Scientist: The target is a DUF3168 domain-containing protein from Streptomyces, with this sequence: MDGRVVALGTQATIISGTARSCGLGAIPLSTATPTGAALPYTVLYDLGQIPSGAPFGDPASEAAVLVQVTSYASTADIALATADKVRRAFLQRNAADTDWAFPITLTGYKVIGRESDREDGLGLSGSNYSYVQRFKLHVSTSS

The starting nanobody is: EVQLVESGGGLVQAGGSLRLSCVASGITSFDGELAWYRQPPGNERDWVATIDGDNTQYADSVKGRFTVSRDNAKNTLYLQMNSLEPEDTATYYCWDWDRYIWGQGTLVTVSS

Backbone model:
């Protein structure tokens, strides 16, 4: 799987589903501040891929992709609310229950499943509150 | 029944400005976390701007050109759009995080 396509497409879904900035492996940048975007924001980390092409004998045909999304906020309440928006961005169904509420579009690939992997919960990161969540995406080639 | 109604969309030339409004009805307050999204023709809905109290955030593609604001006395959310470009062409939606509802959208078309 092209890791850049997966990371950028997932980042776009997090931005859309949370209505706030999402960094890729770093604090989101802002031209208005030297330290990045205003709180609350999210950061997406790509944790790697596990090929799962065994049913077809082609390990490149499917993969499980692990991602971490860390929510940062000035208060615990806001960090919890931001984390709920992240969870909904990944796992909420649309009103008709026919698809996911926030699509993940990956050029050349198809997201065939999504699930929560784990949540580490509320923590402190310097003077800010954080909430760490991990998700698993099941991805196949779109051919 | 709570409804969000967007207005202020239309046809505008590149470099122009528009101000969008989103009016909430059927509620007593509109002071929670609110957002603007847009959906370009044939594309997915994209986040534009968020307001929560005095805190505002903007997508990189609109930062410096768009300003989100609200008037709590009128239960109205605004989006001031300046220096419009053809890629800003989209249906613009407001979103209410407290009630999980969308407005019906207002079309903005930016032509050269």
């Amino acid at each position: 799987m092209d890791g850049r396509v997966v990371a950028l497409g997932t980042q776009a879904t997090i931005i859309s589903g949370t209505a706030r900035s999402c960094g890729l492996g770093a604090i989101p940048l802002s031209t208005a501040t030297p330290t990045g975007a205003a709180l609350p924001y999210t950061v997406l980390y790509d944790l790697g891929q596990i090929p799962s092409g065994a049913p077809f004998g082609d390990p490149a045909s499917e993969a499980a992709v692990l991602v971490q999304v860390t929510s940062y906020a000035s208060t615990a309440d806001i960090a919890l609310a931001t984390a709920d928006k992240v969870r909904r961005a990944f796992l909420q169904r649309n009103a008709a229950d026919t698809d996911w509420a926030f699509p993940i579009t990956l050029t050349g690939y198809k997201v065939i499943g999504r699930e929560s992997d784990r949540e580490d919960g509320l923590g402190l990161s310097g003077s800010n509150y954080s909430y760490v969540q991990r998700f698993k995406l099941h991805v196949s080639t779109s051919s | 029944e709570v409804q969000l109604v967007e207005s202020g969309g239309g046809l505008v030339q590149a470099g122009g400005s528009l101000r969008l409004s989103c009016v909430a009805s059927g509620i007593t307050s509109f002071d929670g976390e609110l957002a603007w999204y847009r959906q370009p023709p044939g594309n997915e809905r994209d986040w534009v701007a968020t307001i929560d109290g005095d805190n505002t955030q903007y997508a990189d593609s609109v930062k410096g050109r768009f300003t989100v604001s609200r008037d709590n006395a009128k239960n109205t959310l605004y989006l001031q759009m300046n220096s419009l470009e053809p890629e800003d062409t989209a249906t613009y939606y407001c979103w209410d995080w407290d009630r999980y509802i969308w407005g019906q959208g207002t079309l903005v078309t930016v032509s050269s």

Colleague: All structures here are computed, and every effect on binding is a judgment from a model's rating of the interface, not a measurement.

Scientist: Numbering sequentially along each chain, what does T50L do in the binder's CDR2?

Colleague: It is expected to reduce affinity. T50 hydrogen-bonds to the backbone of target A19, whereas the leucine variant has no reliable placement on the target. Leucine is bulkier and lacks a hydroxyl, and either difference could matter. We keep the starting sequence as the working design.

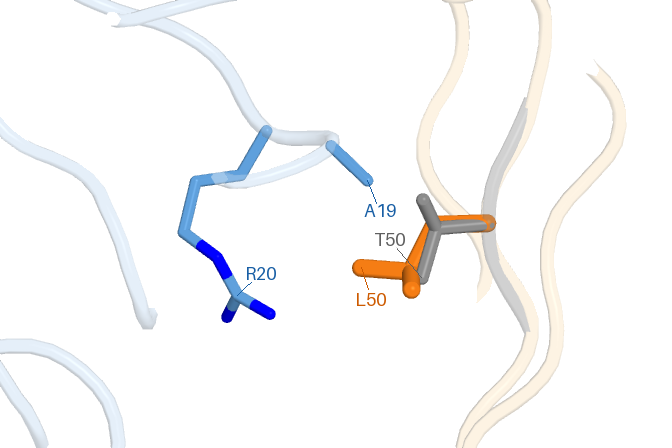
T50L overlaid on the earlier pose near target A19 and R20, with the old side chain gray, the new one orange and target residues blue. Here and below, any dashes link polar atoms that lie close in one sampled model; a bond that most other predictions lack is treated as absent in the text.

Scientist: What about N55I+Q57V, also in CDR2?

Colleague: That variant scores below the working design. N55 hydrogen-bonds to the backbone of target L39, and Q57 to that of S21, A38 and P40. Neither new side chain can make such bonds, and the predicted pose becomes uncertain. The pair's effects can't be separated.

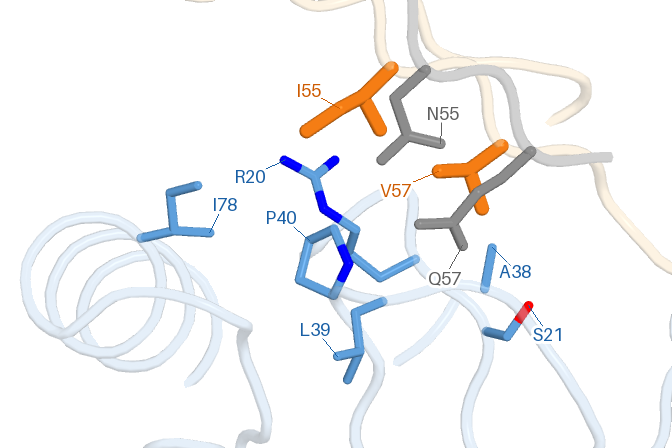
N55I+Q57V near target R20, S21, A38, L39 and P40.

Scientist: And Q57L alone?

Colleague: Q57L is expected to enhance affinity, so it joins the working design. Glutamine's hydrogen bonds give way to leucine packing against target R20, A38 and P40. Alanine, proline and the carbon stem of arginine offer a nonpolar surface, which probably suits leucine.

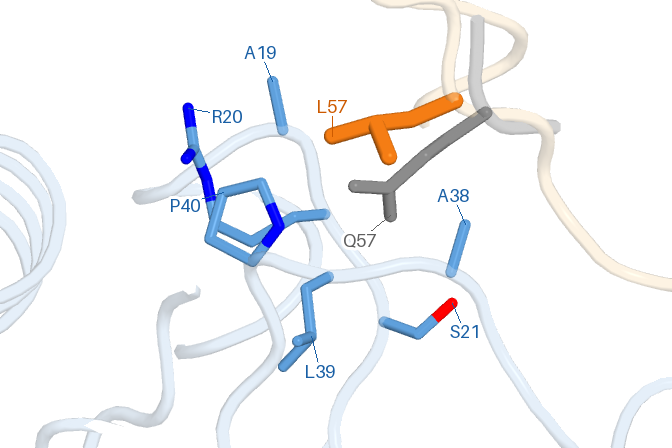
Q57L with target R20, S21, A38 and P40.

Scientist: How does its neighbor fare with Y58E?

Colleague: We expect a weaker binder. Y58 only grazes target S21, yet with glutamate the complex has no dependable pose. So little contact doesn't explain the loss, though the tyrosine might support the binder's own structure.

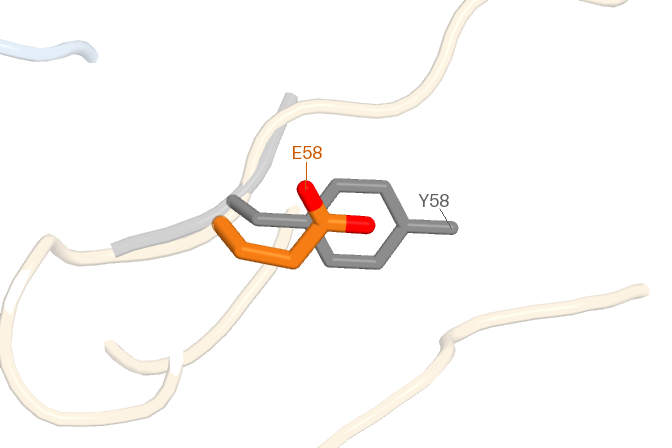
Y58E, with no target residue near enough to draw.

Scientist: In CDR3, what happens with W97F?

Colleague: It scores above the working design and is carried forward. Tryptophan lies against target G17, T18, A19 and K85, while phenylalanine keeps only A19 and K85. Elsewhere, binder D60 gains contacts with target S30 and T31, and binder Y37 loses its packing on A19. The smaller ring may let the nanobody settle more comfortably.

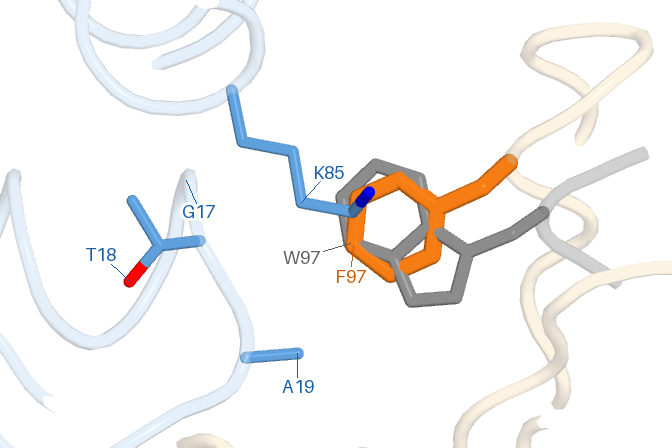
W97F with target G17, T18, A19 and K85.

Scientist: What comes of E33D+D52E, in CDR1 and CDR2?

Colleague: This is expected to be a much stronger binder, and both edits are kept. Before, E33 forms salt bridges with target R20 and K85, and D52 has no consistent contact. Now D33 pairs with and rests against K85, while the longer E52 reaches both positive residues. Binder T50 adds packing on A19, F97 a backbone hydrogen bond to R88, and W102 contact with target F102. Better-placed negative charges are a plausible cause, but this variant can't divide the credit.

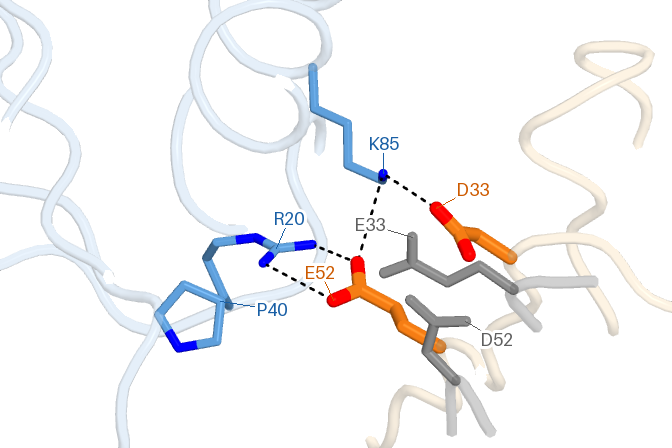
E33D+D52E with target R20, P40 and K85.

Scientist: And A35Y+Y100P, in CDR1 and CDR3?

Colleague: It scores far below the working design. A35 hardly meets target A19, but Y100 hydrogen-bonds to the backbone of R88 and packs against R88, Q92, A101 and F102. The variant can't be placed with confidence. Tyrosine may crowd position 35, and proline removes an aromatic ring while constraining the loop. Either could be responsible.

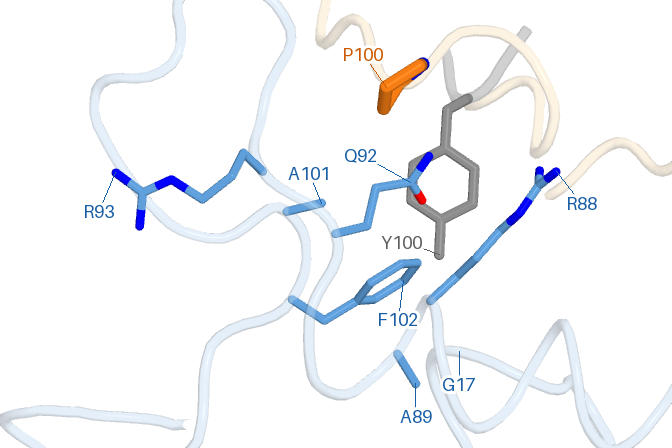
Y100P with target R88, Q92, A101 and F102.

Scientist: What does L57W do?

Colleague: Affinity is expected to fall. Tryptophan keeps leucine's contacts with target R20 and P40 and adds a hydrogen bond to the L39 backbone, but loses A38. Binder E52 also loses its salt bridge to K85, although D33 gains one to R20. The large ring may shift the neighboring charge pairs unfavorably.

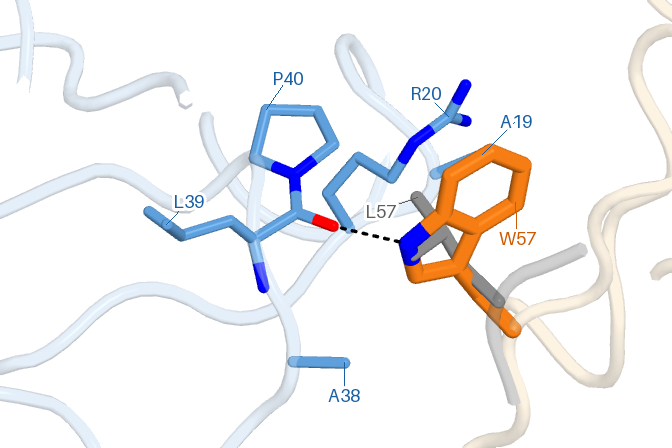
L57W with target R20, A38, L39 and P40.

Scientist: How about L57S+F97W?

Colleague: We expect a far weaker binder. Serine has no lasting contact where leucine covers target R20, A38 and P40. In the working design, F97 touches T18, A19 and K85 and bonds through its backbone to R88. Tryptophan gains G17 but loses A19 and that bond. Both sites could contribute.

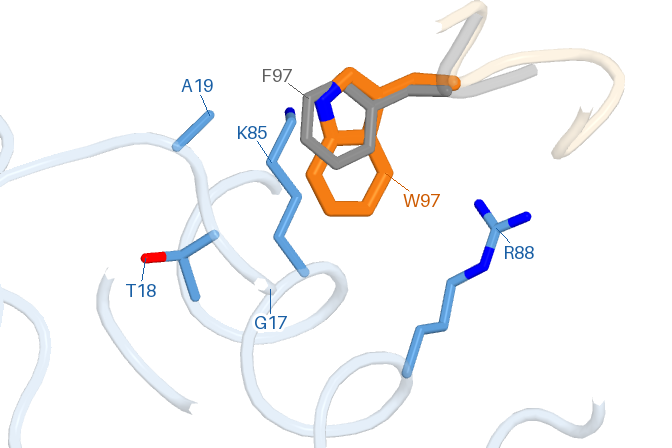
F97W with target G17, T18, A19, K85 and R88.

Scientist: What is the outcome for A35P+N55T?

Colleague: The pair is expected to reduce affinity. P35 sits more firmly against target A19 than alanine does, and T55, like N55 in the working design, only brushes L39 and P40. However, binder T50 loses its packing on A19, and binder Y100 and W102 both leave target F102. Proline might distort the local backbone, but neither edit is isolated.

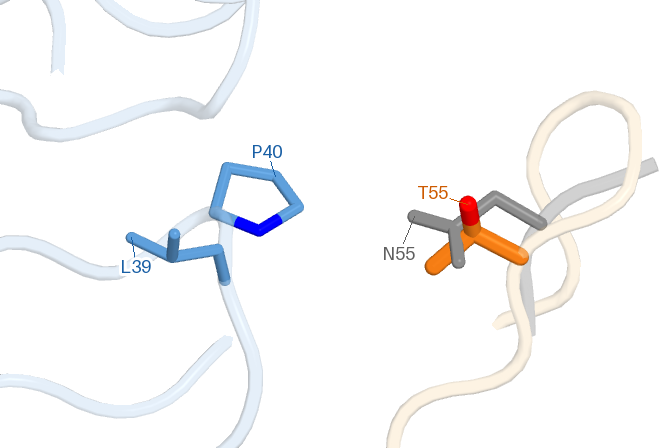
N55T with target L39 and P40.

Scientist: What about Y100D?

Colleague: It scores below the working design. Aspartate hydrogen-bonds to target Q92, but gives up tyrosine's bond to the R88 backbone and all its packing. Binder F97 also slips off T18 and A19. Even beside a positive arginine, a short acid seems a poor substitute for a broad ring.

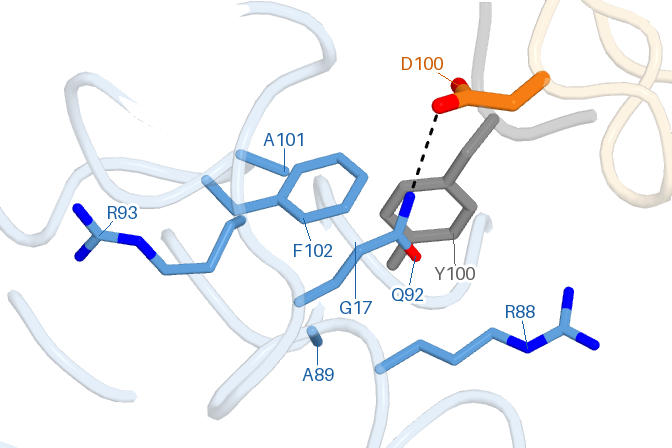
Y100D with target R88, Q92, A101 and F102.

Scientist: And Y100L?

Colleague: That is also expected to be a weaker binder. Of tyrosine's partners, leucine retains only target Q92, without the hydrogen bond to R88, and binder W102 loses target F102. Nonpolar bulk alone appears insufficient here. Tyrosine's reach, flat face and hydroxyl may all count.

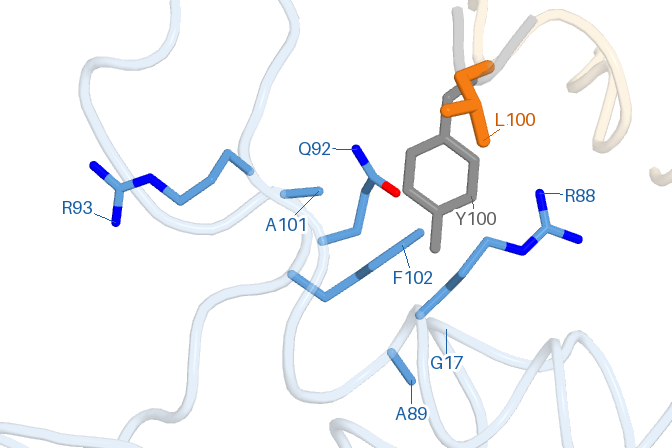
Y100L with target R88, Q92, A101 and F102.

Scientist: How does F97L compare?

Colleague: It is expected to lower affinity. Leucine still meets target A19 and K85, but T18 and the backbone bond to R88 are lost, as is binder W102's contact with target F102. Since phenylalanine also outscores tryptophan, this spot seems to prefer a medium-sized aromatic ring.

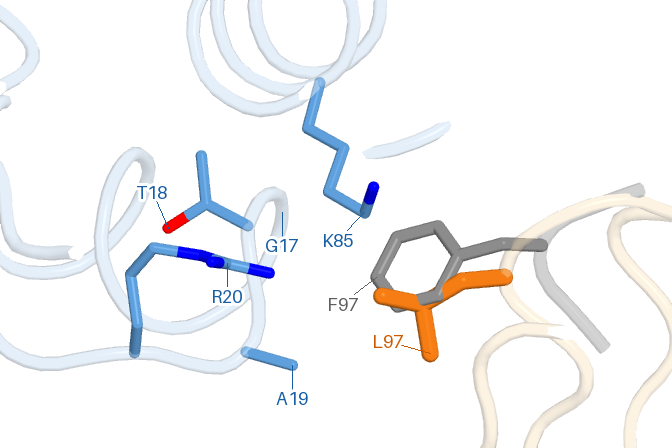
F97L with target T18, A19 and K85.

Scientist: What happens with L57I+F97W?

Colleague: This variant scores far below the working design. Isoleucine, which branches closer to the backbone than leucine, holds target R20 and P40 but misses A38. W97 keeps T18, K85 and the R88 bond but loses A19. Binder T50 and W102 lose packing too. Shape probably matters at both positions, though each edit's share is unknown.

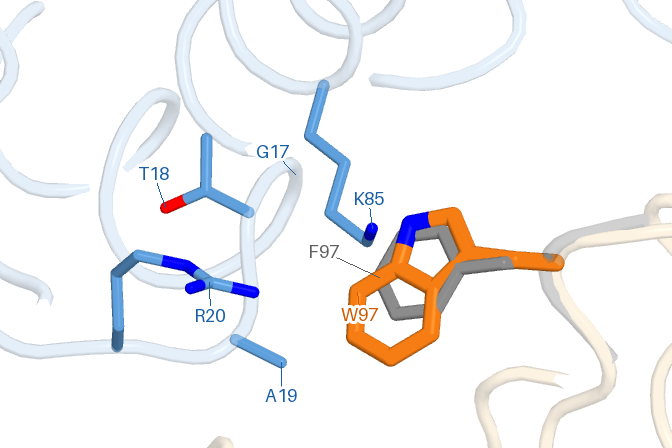
F97W with target T18, A19 and K85.

Scientist: And E52D?

Colleague: A large drop in affinity is expected. Glutamate bridges target R20 and K85, whereas aspartate, one carbon shorter, reaches only R20. Binder D33 picks up R20, but F97 loses its bond to R88 and Y100 its contact with A101. This undoes half of E33D+D52E, showing that E52 matters in the predictions when D33 is present. With charge unchanged, reach is the likely reason.

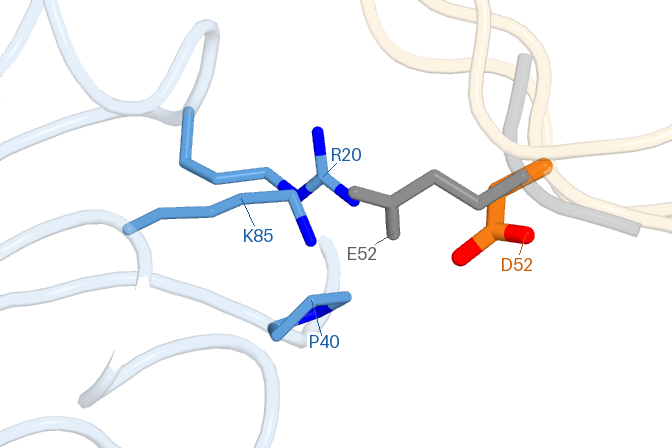
E52D with target R20, P40 and K85.

Scientist: What does D98Y do in CDR3?

Colleague: It scores about level with the working design, so D98 stays. Both side chains merely skim target R88, which may be why such different chemistry makes so little difference.

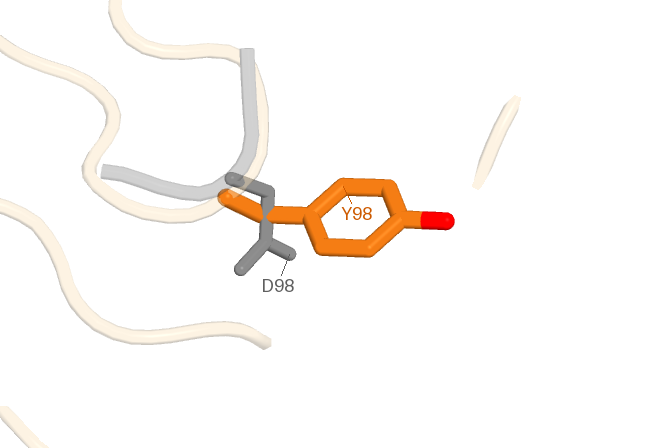
D98Y, with no target residue within drawing range.

Scientist: Which design is best overall?

Colleague: The one carrying E33D+D52E+Q57L+W97F. It has a confidently modelled interface and is expected to be a much stronger binder than the start. Its sequence is: EVQLVESGGGLVQAGGSLRLSCVASGITSFDGDLAWYRQPPGNERDWVATIEGDNTLYADSVKGRFTVSRDNAKNTLYLQMNSLEPEDTATYYCWDFDRYIWGQGTLVTVSS

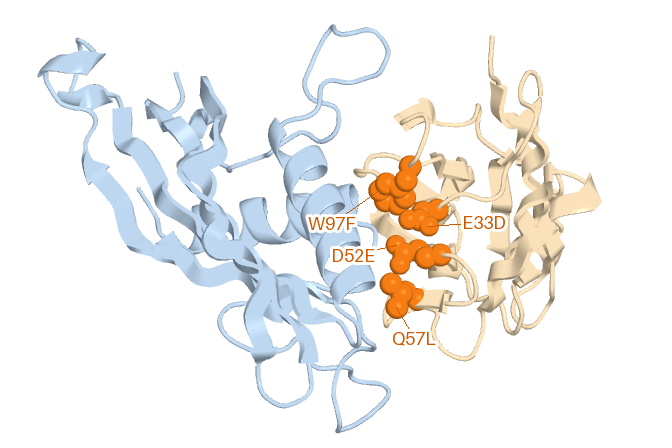
The final complex, with the target pale blue, the binder pale orange and side chains that differ from the start as orange spheres.

Scientist: So what does this target want from a binder?

Colleague: The predictions favor acids placed to meet target R20 and K85, particularly a glutamate at binder position 52 that reaches both, alongside D33. They favor leucine at 57 against target R20, A38 and P40, phenylalanine at 97 against T18, A19 and K85, and tyrosine at 100 across R88, Q92, A101 and F102. At 50, threonine is preferred to leucine beside target A19.

The framework takes part too, though no variant tests it. Binder Y37 and W47 contact target I15, S16, A19 and R20, D60 bonds to S30 and T31, and E44 to T105. Binder W102 joins CDR3's W95 against target F102.

The predictions argue against shortening E52, putting tryptophan at 57 or 97, and replacing the rings at 97 or 100 with smaller nonaromatic side chains. Light contact doesn't make a position safe to edit either, since tyrosine is tolerated at 98 but glutamate at 58 is disfavored. Overall, they favor side chains of the fitting length and shape over added bulk.